# Reading a nanobody interface on ribosomal protein L25

The target is 50S ribosomal protein L25 from a Lentisphaerota bacterium, possibly just one domain of it. The binder is a nanobody of 113 residues.

Target sequence: MSKEIMVNTRTETGKGAMGRARKNGQVPAVLYGKGTENVMLYASVGELDSAKFRAGDEAVLVLNGEKIAVRVMDVQVNYMKSQIMHLDFCRA

Starting nanobody: QVQLQESGGGLVQPGGSLRLSCAASGTIVSRVLMGWYRQAPGKERELVASISRLGYTNYAESVEGRFTISRDNVKNTLYLQMNSLKPEDTAMYYCRDYFSQSWGQGTQVTVSS

Here is the predicted structure of the unmutated complex.
């Protein structure tokens, strides 16, 4: 069973807003693919720490109660702090 | 802070080609998801193409096979090559930086029969 994580849409953008979100345990992400609109997201650090995603992994995003099959495309990490900074998901 | 300047639009006959450019400052096009959108009169702005940090491209179905998104990391510029243009492609075309949610002012593309 692919790992399921809860995500929420984000409307705030830019370096300052993402920095504030990360302080609140939210990691910015994006969902794209299949010719669909790109969706800007937040995922919780706790769920990401449990999921331990690597590029290429399959997953299911839960957004507003809908399940979206995805592949992890990019995991940007701050290696000095071992913290995930951003993720890309592509629709499967 | 982030500034996006589109250029390269114009009037073209059906079947023709245009190349749009988006010169960026205050952001690095190779480090963020970048995209092209278009808006025809009386319609909502719609995604045309986007390119991710690692180079993955996402095209609207109506343009796939005809349009190509690319970038020049040295010039910090996003491109849209538009081939086999149709009257339905007539719209104002906008560049978008998803990091800042910034938009350019747009460049008009008109395909007249």
């Amino acid at each position: 069973m692919s790992k399921e994580i809860m995500v929420n849409t984000r409307t705030e953008t830019g370096k300052g807003a993402m920095g504030r979100a990360r302080k609140n345990g939210q990691v910015p992400a994006v969902l794209y693919g299949k010719g669909t609109e790109n969706v800007m997201l937040y995922a919780s650090v706790g769920e990401l720490d449990s999921a331990k995603f690597r590029a290429g992994d399959e997953a299911v995003l839960v957004l507003n109660g809908e399940k979206i099959a995805v592949r992890v495309m990019d995991v940007q990490v701050n290696y000095m702090k071992s913290q995930i900074m951003h993720l890309d998901f592509c629709r499967a | 802070q982030v500034q996006l300047q589109e250029s390269g639009g114009g009037l073209v006959q059906p079947g023709g080609s245009l190349r749009l450019s988006c010169a960026a400052s205050g952001t690095i096009v190779s480090r963020v998801l970048m995209g092209w959108y278009r808006q025809a009169p009386g319609k909502e702005r719609e995604l045309v193409a986007s390119i991710s940090r690692l180079g993955y491209t996402n095209y609207a179905e109506s343009v796939e096979g005809r349009f190509t998104i690319s970038r020049d990391n040295v010039k910090n510029t996003l491109y849209l090559q538009m081939n086999s243009l149709k009257p339905e492609d007539t719209a104002m075309y906008y560049c978008r930086d998803y990091f800042s949610q910034s938009w350019g002012q747009g460049t008009q593309v008109t395909v007249s029969s």

Residues are numbered sequentially along each chain, without an antibody numbering scheme. Every structure and binding outcome here is computed, and none comes from a measurement.

The site on the target includes a loop from R10 to G14, helical residues K15 and M18, and a second loop from G33 to N38. Beside them lie strands bearing V30, Y32, M40, M73 and D74. At the start, the nanobody's CDR3 lies along the first loop and reaches N38 and M40, while CDR1 and CDR2 cover the area around Y32.

Each variant is compared with the template, meaning the best design so far. Substitutions are always in the binder.

## 1. Q101G

Is the nanobody predicted to bind better with Q101G? Yes, better. The CDR3 glutamine rests against target T13 and M40, which glycine hardly reaches. Yet new hydrogen bonds appear, from the backbone of binder Y98 and F99 to target R10, and from that of binder G26 to target K15. Removing the long side chain may let the loop settle differently. This variant becomes the template.

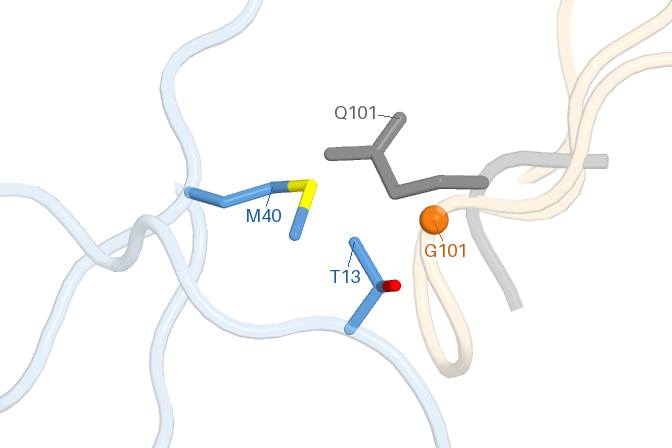
Q101G beside target T13 and M40, with the old side chain in gray, the new one in orange and target residues in blue. These views use one predicted model apiece and draw its polar contacts as dashes; a bond that most other predictions lack is treated as absent in the text.

## 2. Y98H

Does Y98H weaken predicted binding? No, it strengthens it. Histidine keeps this CDR3 position's hydrogen bonds to target R10 and N38 and its contact with M40. Nearby, binder Y37 switches its hydrogen bond from target E37 to N38, and binder S50 loses its own bond to N38. The smaller polar ring may fit this crowded spot more comfortably. Y98H is carried forward.

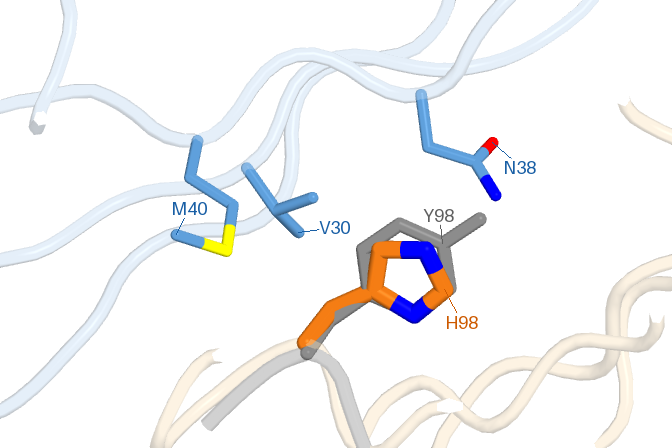
Y98H with target V30, N38 and M40.

## 3. S100G

What happens to binding when the nanobody carries S100G? It is predicted to stay about level. This CDR3 residue bonds to target G14 backbone to backbone, which glycine can do as well as serine. Binder F99 gains contact with target P28, to no evident benefit. The template stays as it is.

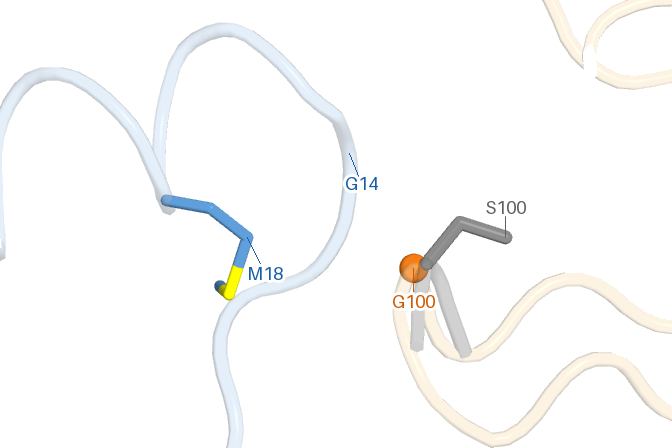
S100G with target G14 and M18.

## 4. Y59T+S100T

Is predicted binding gained or reduced with Y59T+S100T? Gained. In CDR2, position 59 only grazes target G35 with either residue. T100 keeps the backbone bond to target G14 and, with its extra methyl group, also lies against G14 and K15. Binder S50 and N58 both gain hydrogen bonds to target N38, though N58 loses one to the K34 backbone. Neither substitution can be credited alone, and both enter the template.

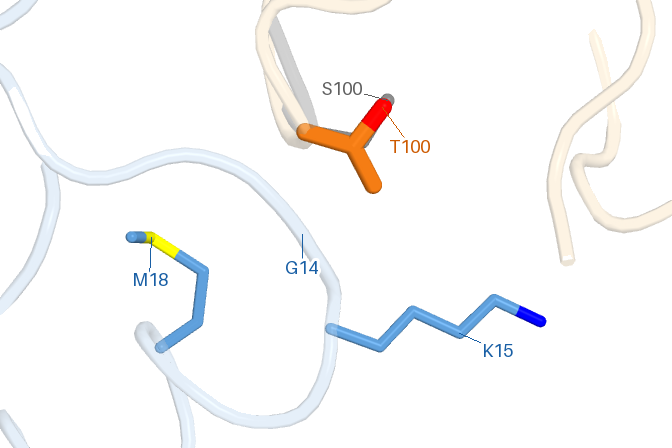
S100T with target G14, K15 and M18.

## 5. S50G

Is S50G favourable or unfavourable for binding? Strongly unfavourable, by prediction. The CDR2 serine hydrogen-bonds to target N38, and with glycine the complex cannot be modelled with confidence. The Y98H variant did well without that bond, so its loss is unlikely to be the whole story. Serine may also fill space or steady the strand. The template keeps S50.

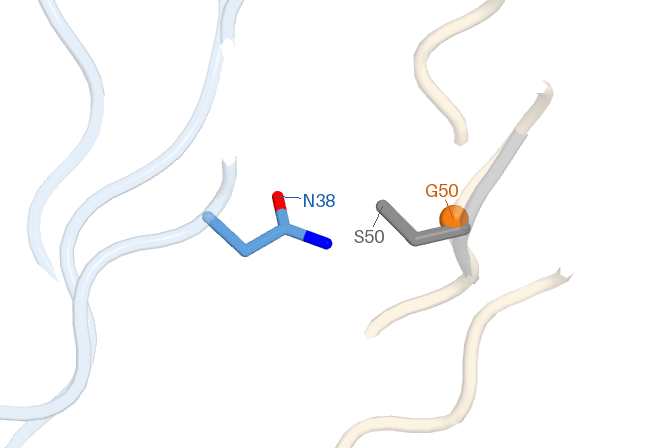
S50G, overlaid on the template's pose, with target N38.

## 6. L33F

Would an L33F variant be expected to lose its grip? Yes, its grip would loosen greatly. Both side chains at this CDR1 position touch target V30, Y32 and N38. Around Y32, binder S52 loses contact and binder N58 gains it. These small shifts do not explain so large a drop, although a rigid ring may be too bulky where leucine fits. L33 stays.

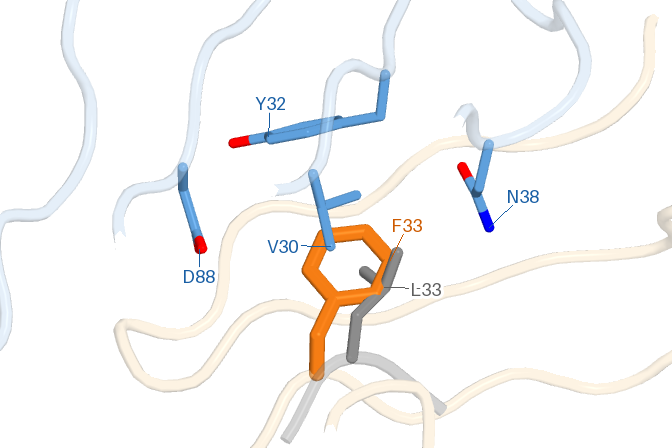
L33F with target V30, Y32, N38 and D88.

## 7. Y56Q+T100S

Does the nanobody bind better with Y56Q+T100S? No, it is predicted to bind far worse. In CDR2, Y56 lies across target Y32, M73 and C90, and glutamine trades that broad, largely nonpolar contact for a hydrogen bond to Y32. S100 keeps the backbone bond to target G14 but leaves K15. Losing the ring is a plausible cause, though the pair cannot separate the two effects. Neither is kept.

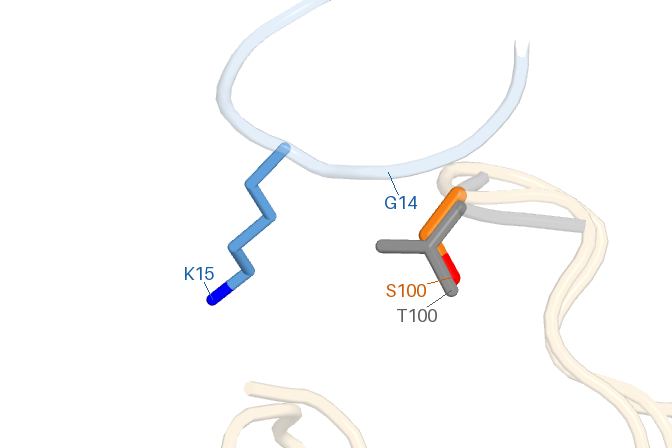
T100S with target G14 and K15.

## 8. G101N

Does G101N weaken binding in the model? No, it strengthens it. Where glycine scarcely meets the target, asparagine hydrogen-bonds to the backbone of T11 and rests against M40. Binder L47 also gains contact with target N38, and binder N58 with Y32. Asparagine has the same amide as the original glutamine but is a carbon shorter, so the right reach seems to matter here. This variant is the new template.

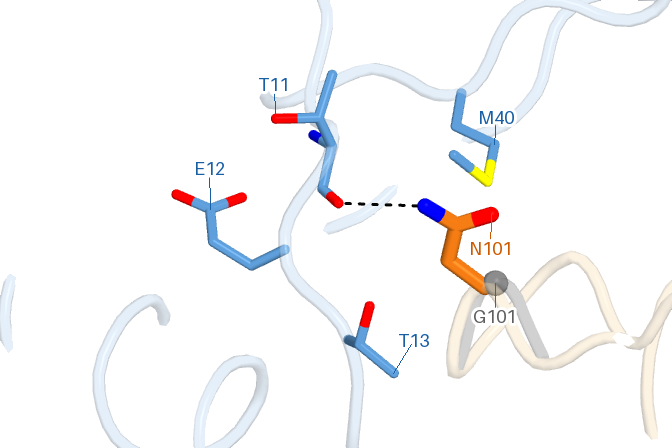
G101N with target T11, E12, T13 and M40.

## 9. S50Q+R96M

What happens to binding with S50Q+R96M? It is predicted to deteriorate sharply. Q50 still hydrogen-bonds to target N38, but M96 in CDR3 largely gives up the arginine's contact with target M40. Binder L33 and L47 lose N38, binder S52 loses Y32, and framework E46 comes near the like charge of target E37. Binder F99 picks up target Q76 and M85. The interface appears to shift, and either substitution could be responsible. The template is unchanged.

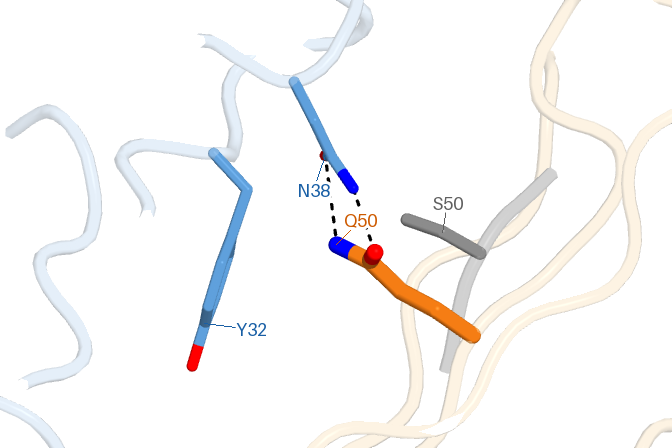
S50Q with target Y32 and N38.

## 10. S50I

Is binding gained or reduced with S50I? Greatly reduced, according to the prediction. Isoleucine cannot replace the serine's hydrogen bond to target N38, and no reliable binding arrangement emerges. Taken with the glycine and glutamine variants, this suggests that the position needs a side chain both small and polar. S50 remains.

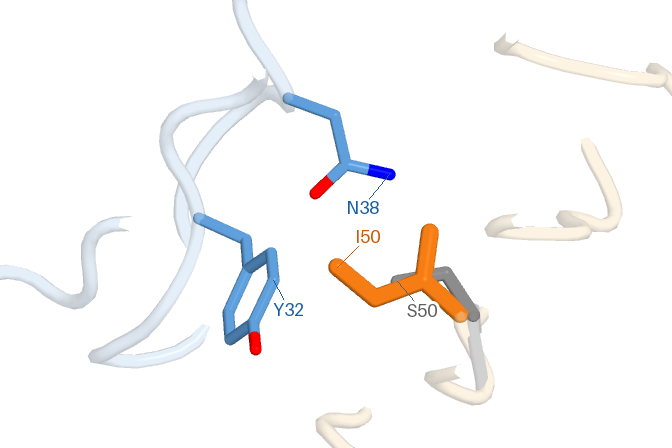
S50I, overlaid on the template's pose, with target Y32 and N38.

## 11. T100L

Is T100L favourable or unfavourable? Neither, as its predicted effect is about neutral. Leucine preserves the backbone bond to target G14 and the contacts with G14 and K15. Binder G26 loses its bond to K15 and binder N58 its contact with target Y32, at little apparent net cost. There seems to be room for a larger side chain but no reward, so T100 stays.

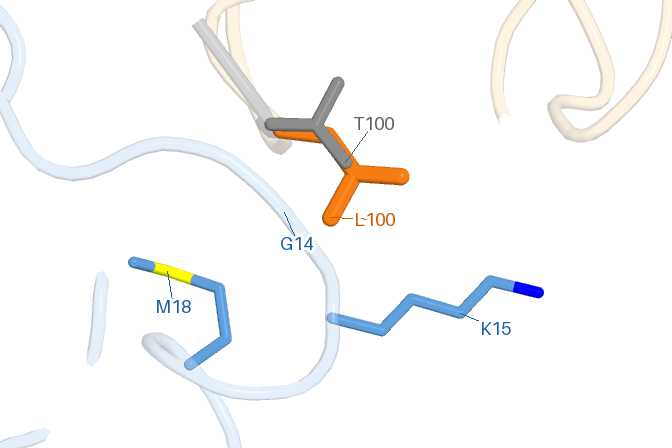
T100L with target G14, K15 and M18.

## 12. R53K

Would the modelled grip loosen with R53K? Yes, and by a lot. Lysine keeps this CDR2 position's salt bridge to target D74, but loses the arginine's contact with Q76. Binder L54, Y56 and N58 also lose contact with target D74, M73 and Y32, respectively. Charge alone appears insufficient, and arginine's longer, flat-ended side chain may hold the whole loop in place. The template keeps R53.

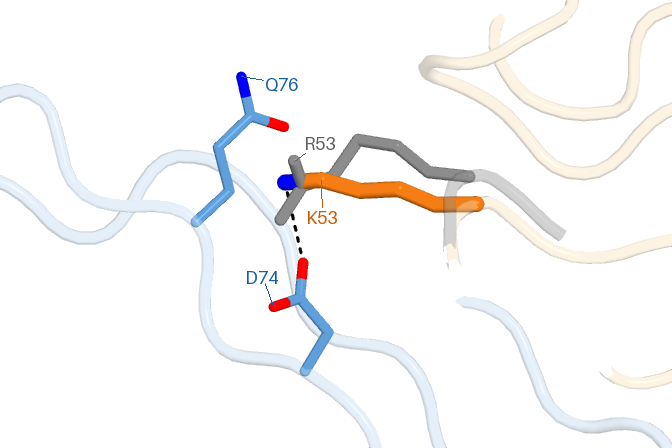
R53K with target D74 and Q76.

## 13. F99V

Is binding predicted to be better with F99V? No, about the same. The CDR3 phenylalanine sits against target M18, P28 and H86. Valine gives up those contacts but retains the backbone hydrogen bond to target R10. The ring apparently contributes less than its contacts suggest, and the backbone may matter more. F99 is retained.

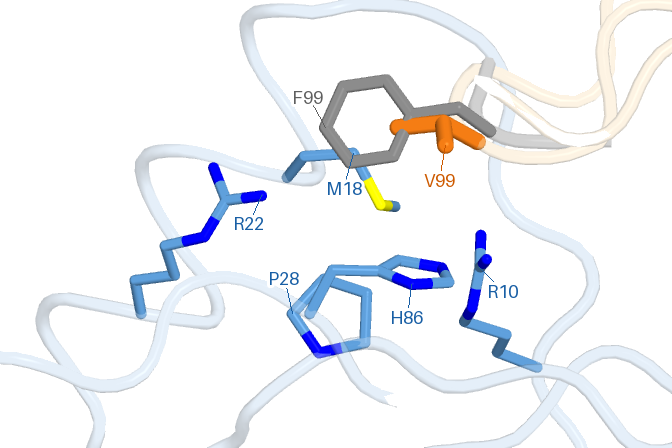
F99V with target R10, M18, R22, P28 and H86.

## 14. L33K

Does L33K weaken predicted binding? Yes, severely. Leucine nestles against target V30, Y32 and N38, whereas the lysine variant has no dependable modelled complex. Burying a charge against this uncharged patch would probably be costly. Together with L33F, the result points to a need for a nonpolar side chain of moderate size. L33 stays.

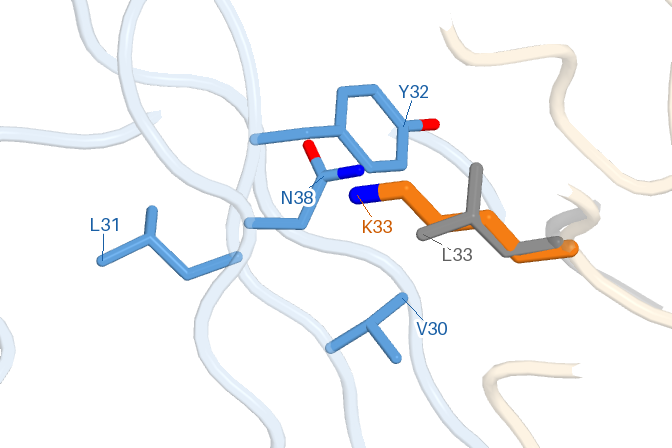
L33K, overlaid on the template's pose, with target V30, L31, Y32 and N38.

## 15. F99Y+N101Y

What becomes of binding with F99Y+N101Y? The prediction is a steep decline. Y99 gains a hydrogen bond to target R22 and loses contact with P28. Y101 lies against target T13 and M40 but lacks the asparagine's bond to the T11 backbone. Binder L47, N58 and R96 lose contacts too. Bulk at 101 would fit the earlier results as an explanation, but neither tyrosine is tested alone. Both are dropped.

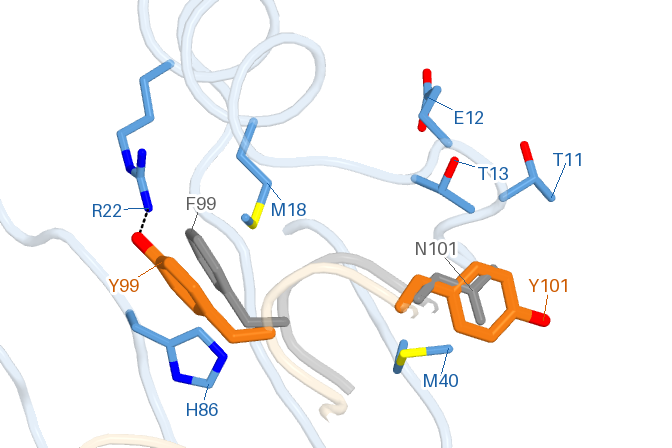
F99Y+N101Y with target T11, E12, T13, M18, R22, M40 and H86.

## 16. Y56E

Is computed binding gained or reduced with Y56E? Reduced. Glutamate hydrogen-bonds to target Y32 and still touches M73, but the tyrosine's close fit against Y32 and C90 is gone. With position 56 now changed alone, it seems that a polar bond does not make up for an aromatic ring on this patch. Y56 remains in the template.

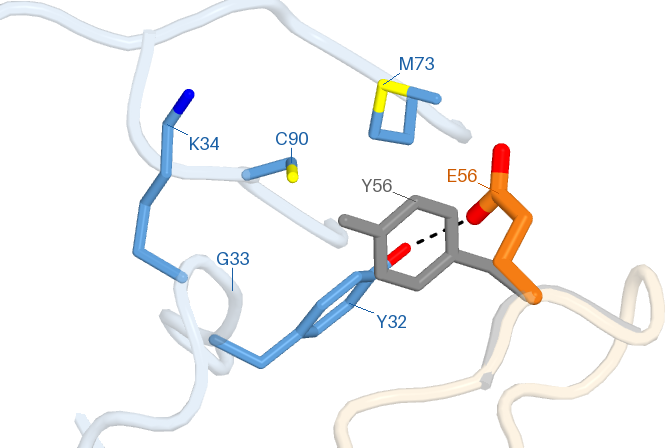
Y56E with target Y32, G33, K34, M73 and C90.

## 17. L54F

Is L54F favourable or unfavourable in the model? Highly unfavourable. Leucine and phenylalanine both touch target D74 from CDR2, and the only contact lost is between binder N58 and target Y32. The contacts do not account for this result, since T100L loses the same one with little effect. L54 is kept.

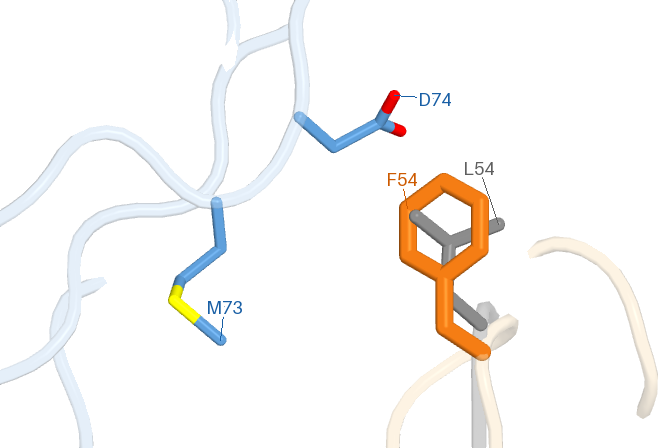
L54F with target M73 and D74.

## 18. G26E

Would a G26E variant lose its grip? No, its predicted grip stays about the same. In CDR1, glycine's backbone hydrogen bond to target K15 gives way to a glutamate salt bridge with the same lysine, and binder N58 loses contact with target Y32. One polar link replaces another, probably for little net gain where water competes for both. G26 stays.

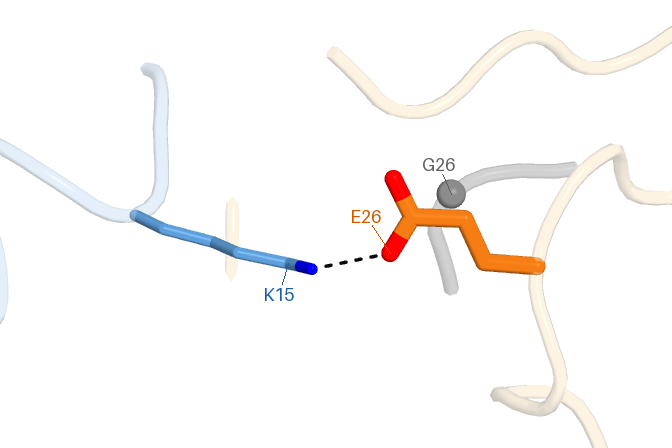
G26E with target K15.

## 19. T100E

Is the nanobody expected to bind better with T100E? No, about the same. Glutamate keeps the threonine's backbone bond and contacts, and adds a salt bridge to target K15, while binder G26 loses its bond to that lysine. Again K15 seems merely to exchange partners. The template is unchanged.

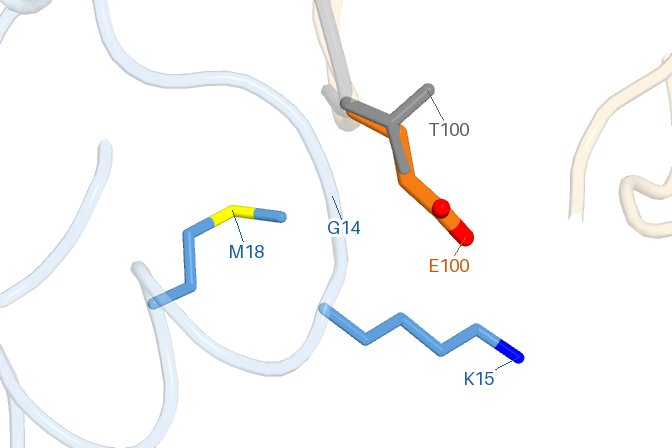
T100E with target G14, K15 and M18.

## What does this target want from a binder?

The best design is the template reached with G101N, which differs from the start by Y59T+Y98H+S100T+Q101N. Its predicted binding is far better than the starting nanobody's, and its interface is modelled with confidence.

Final nanobody: QVQLQESGGGLVQPGGSLRLSCAASGTIVSRVLMGWYRQAPGKERELVASISRLGYTNTAESVEGRFTISRDNVKNTLYLQMNSLKPEDTAMYYCRDHFTNSWGQGTQVTVSS

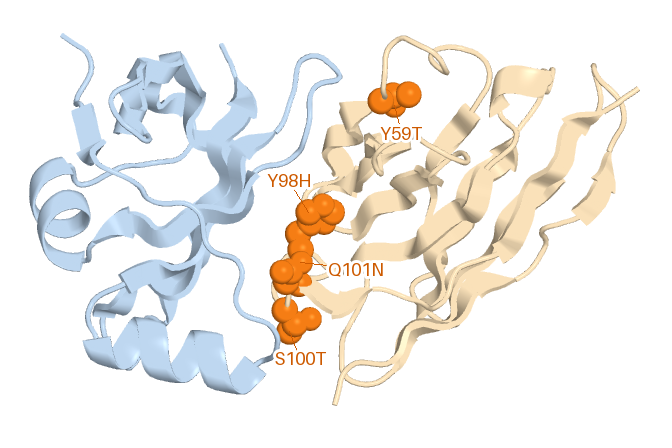
The final complex, with the target in pale blue, the binder in pale orange and the side chains that differ from the start as orange spheres.

The predictions favor a closely fitted core around target Y32 and N38. That means leucine at binder position 33, a small polar serine at 50, and an aromatic ring at 56 spanning target Y32, M73 and C90. Binder Y37, S50, N58 and H98 surround target N38 with hydrogen bonds, with histidine preferred to tyrosine at 98. At target D74, the predictions favor arginine over lysine at binder position 53, and leucine over phenylalanine at 54.

Along the target's R10 to G14 loop, they favor backbone hydrogen bonds from binder positions 98 to 100, followed by a short amide at 101 that reaches the T11 backbone. Side chains matter less at 99, which accepts valine, and at 100, which accepts several kinds.

The predictions argue against extra bulk or charge at binder position 33, against removing or enlarging the side chain at 50, and against trading the ring at 56 for a polar group. Salt bridges to target K15 bring no predicted gain, so shape and reach appear more useful here than added charge.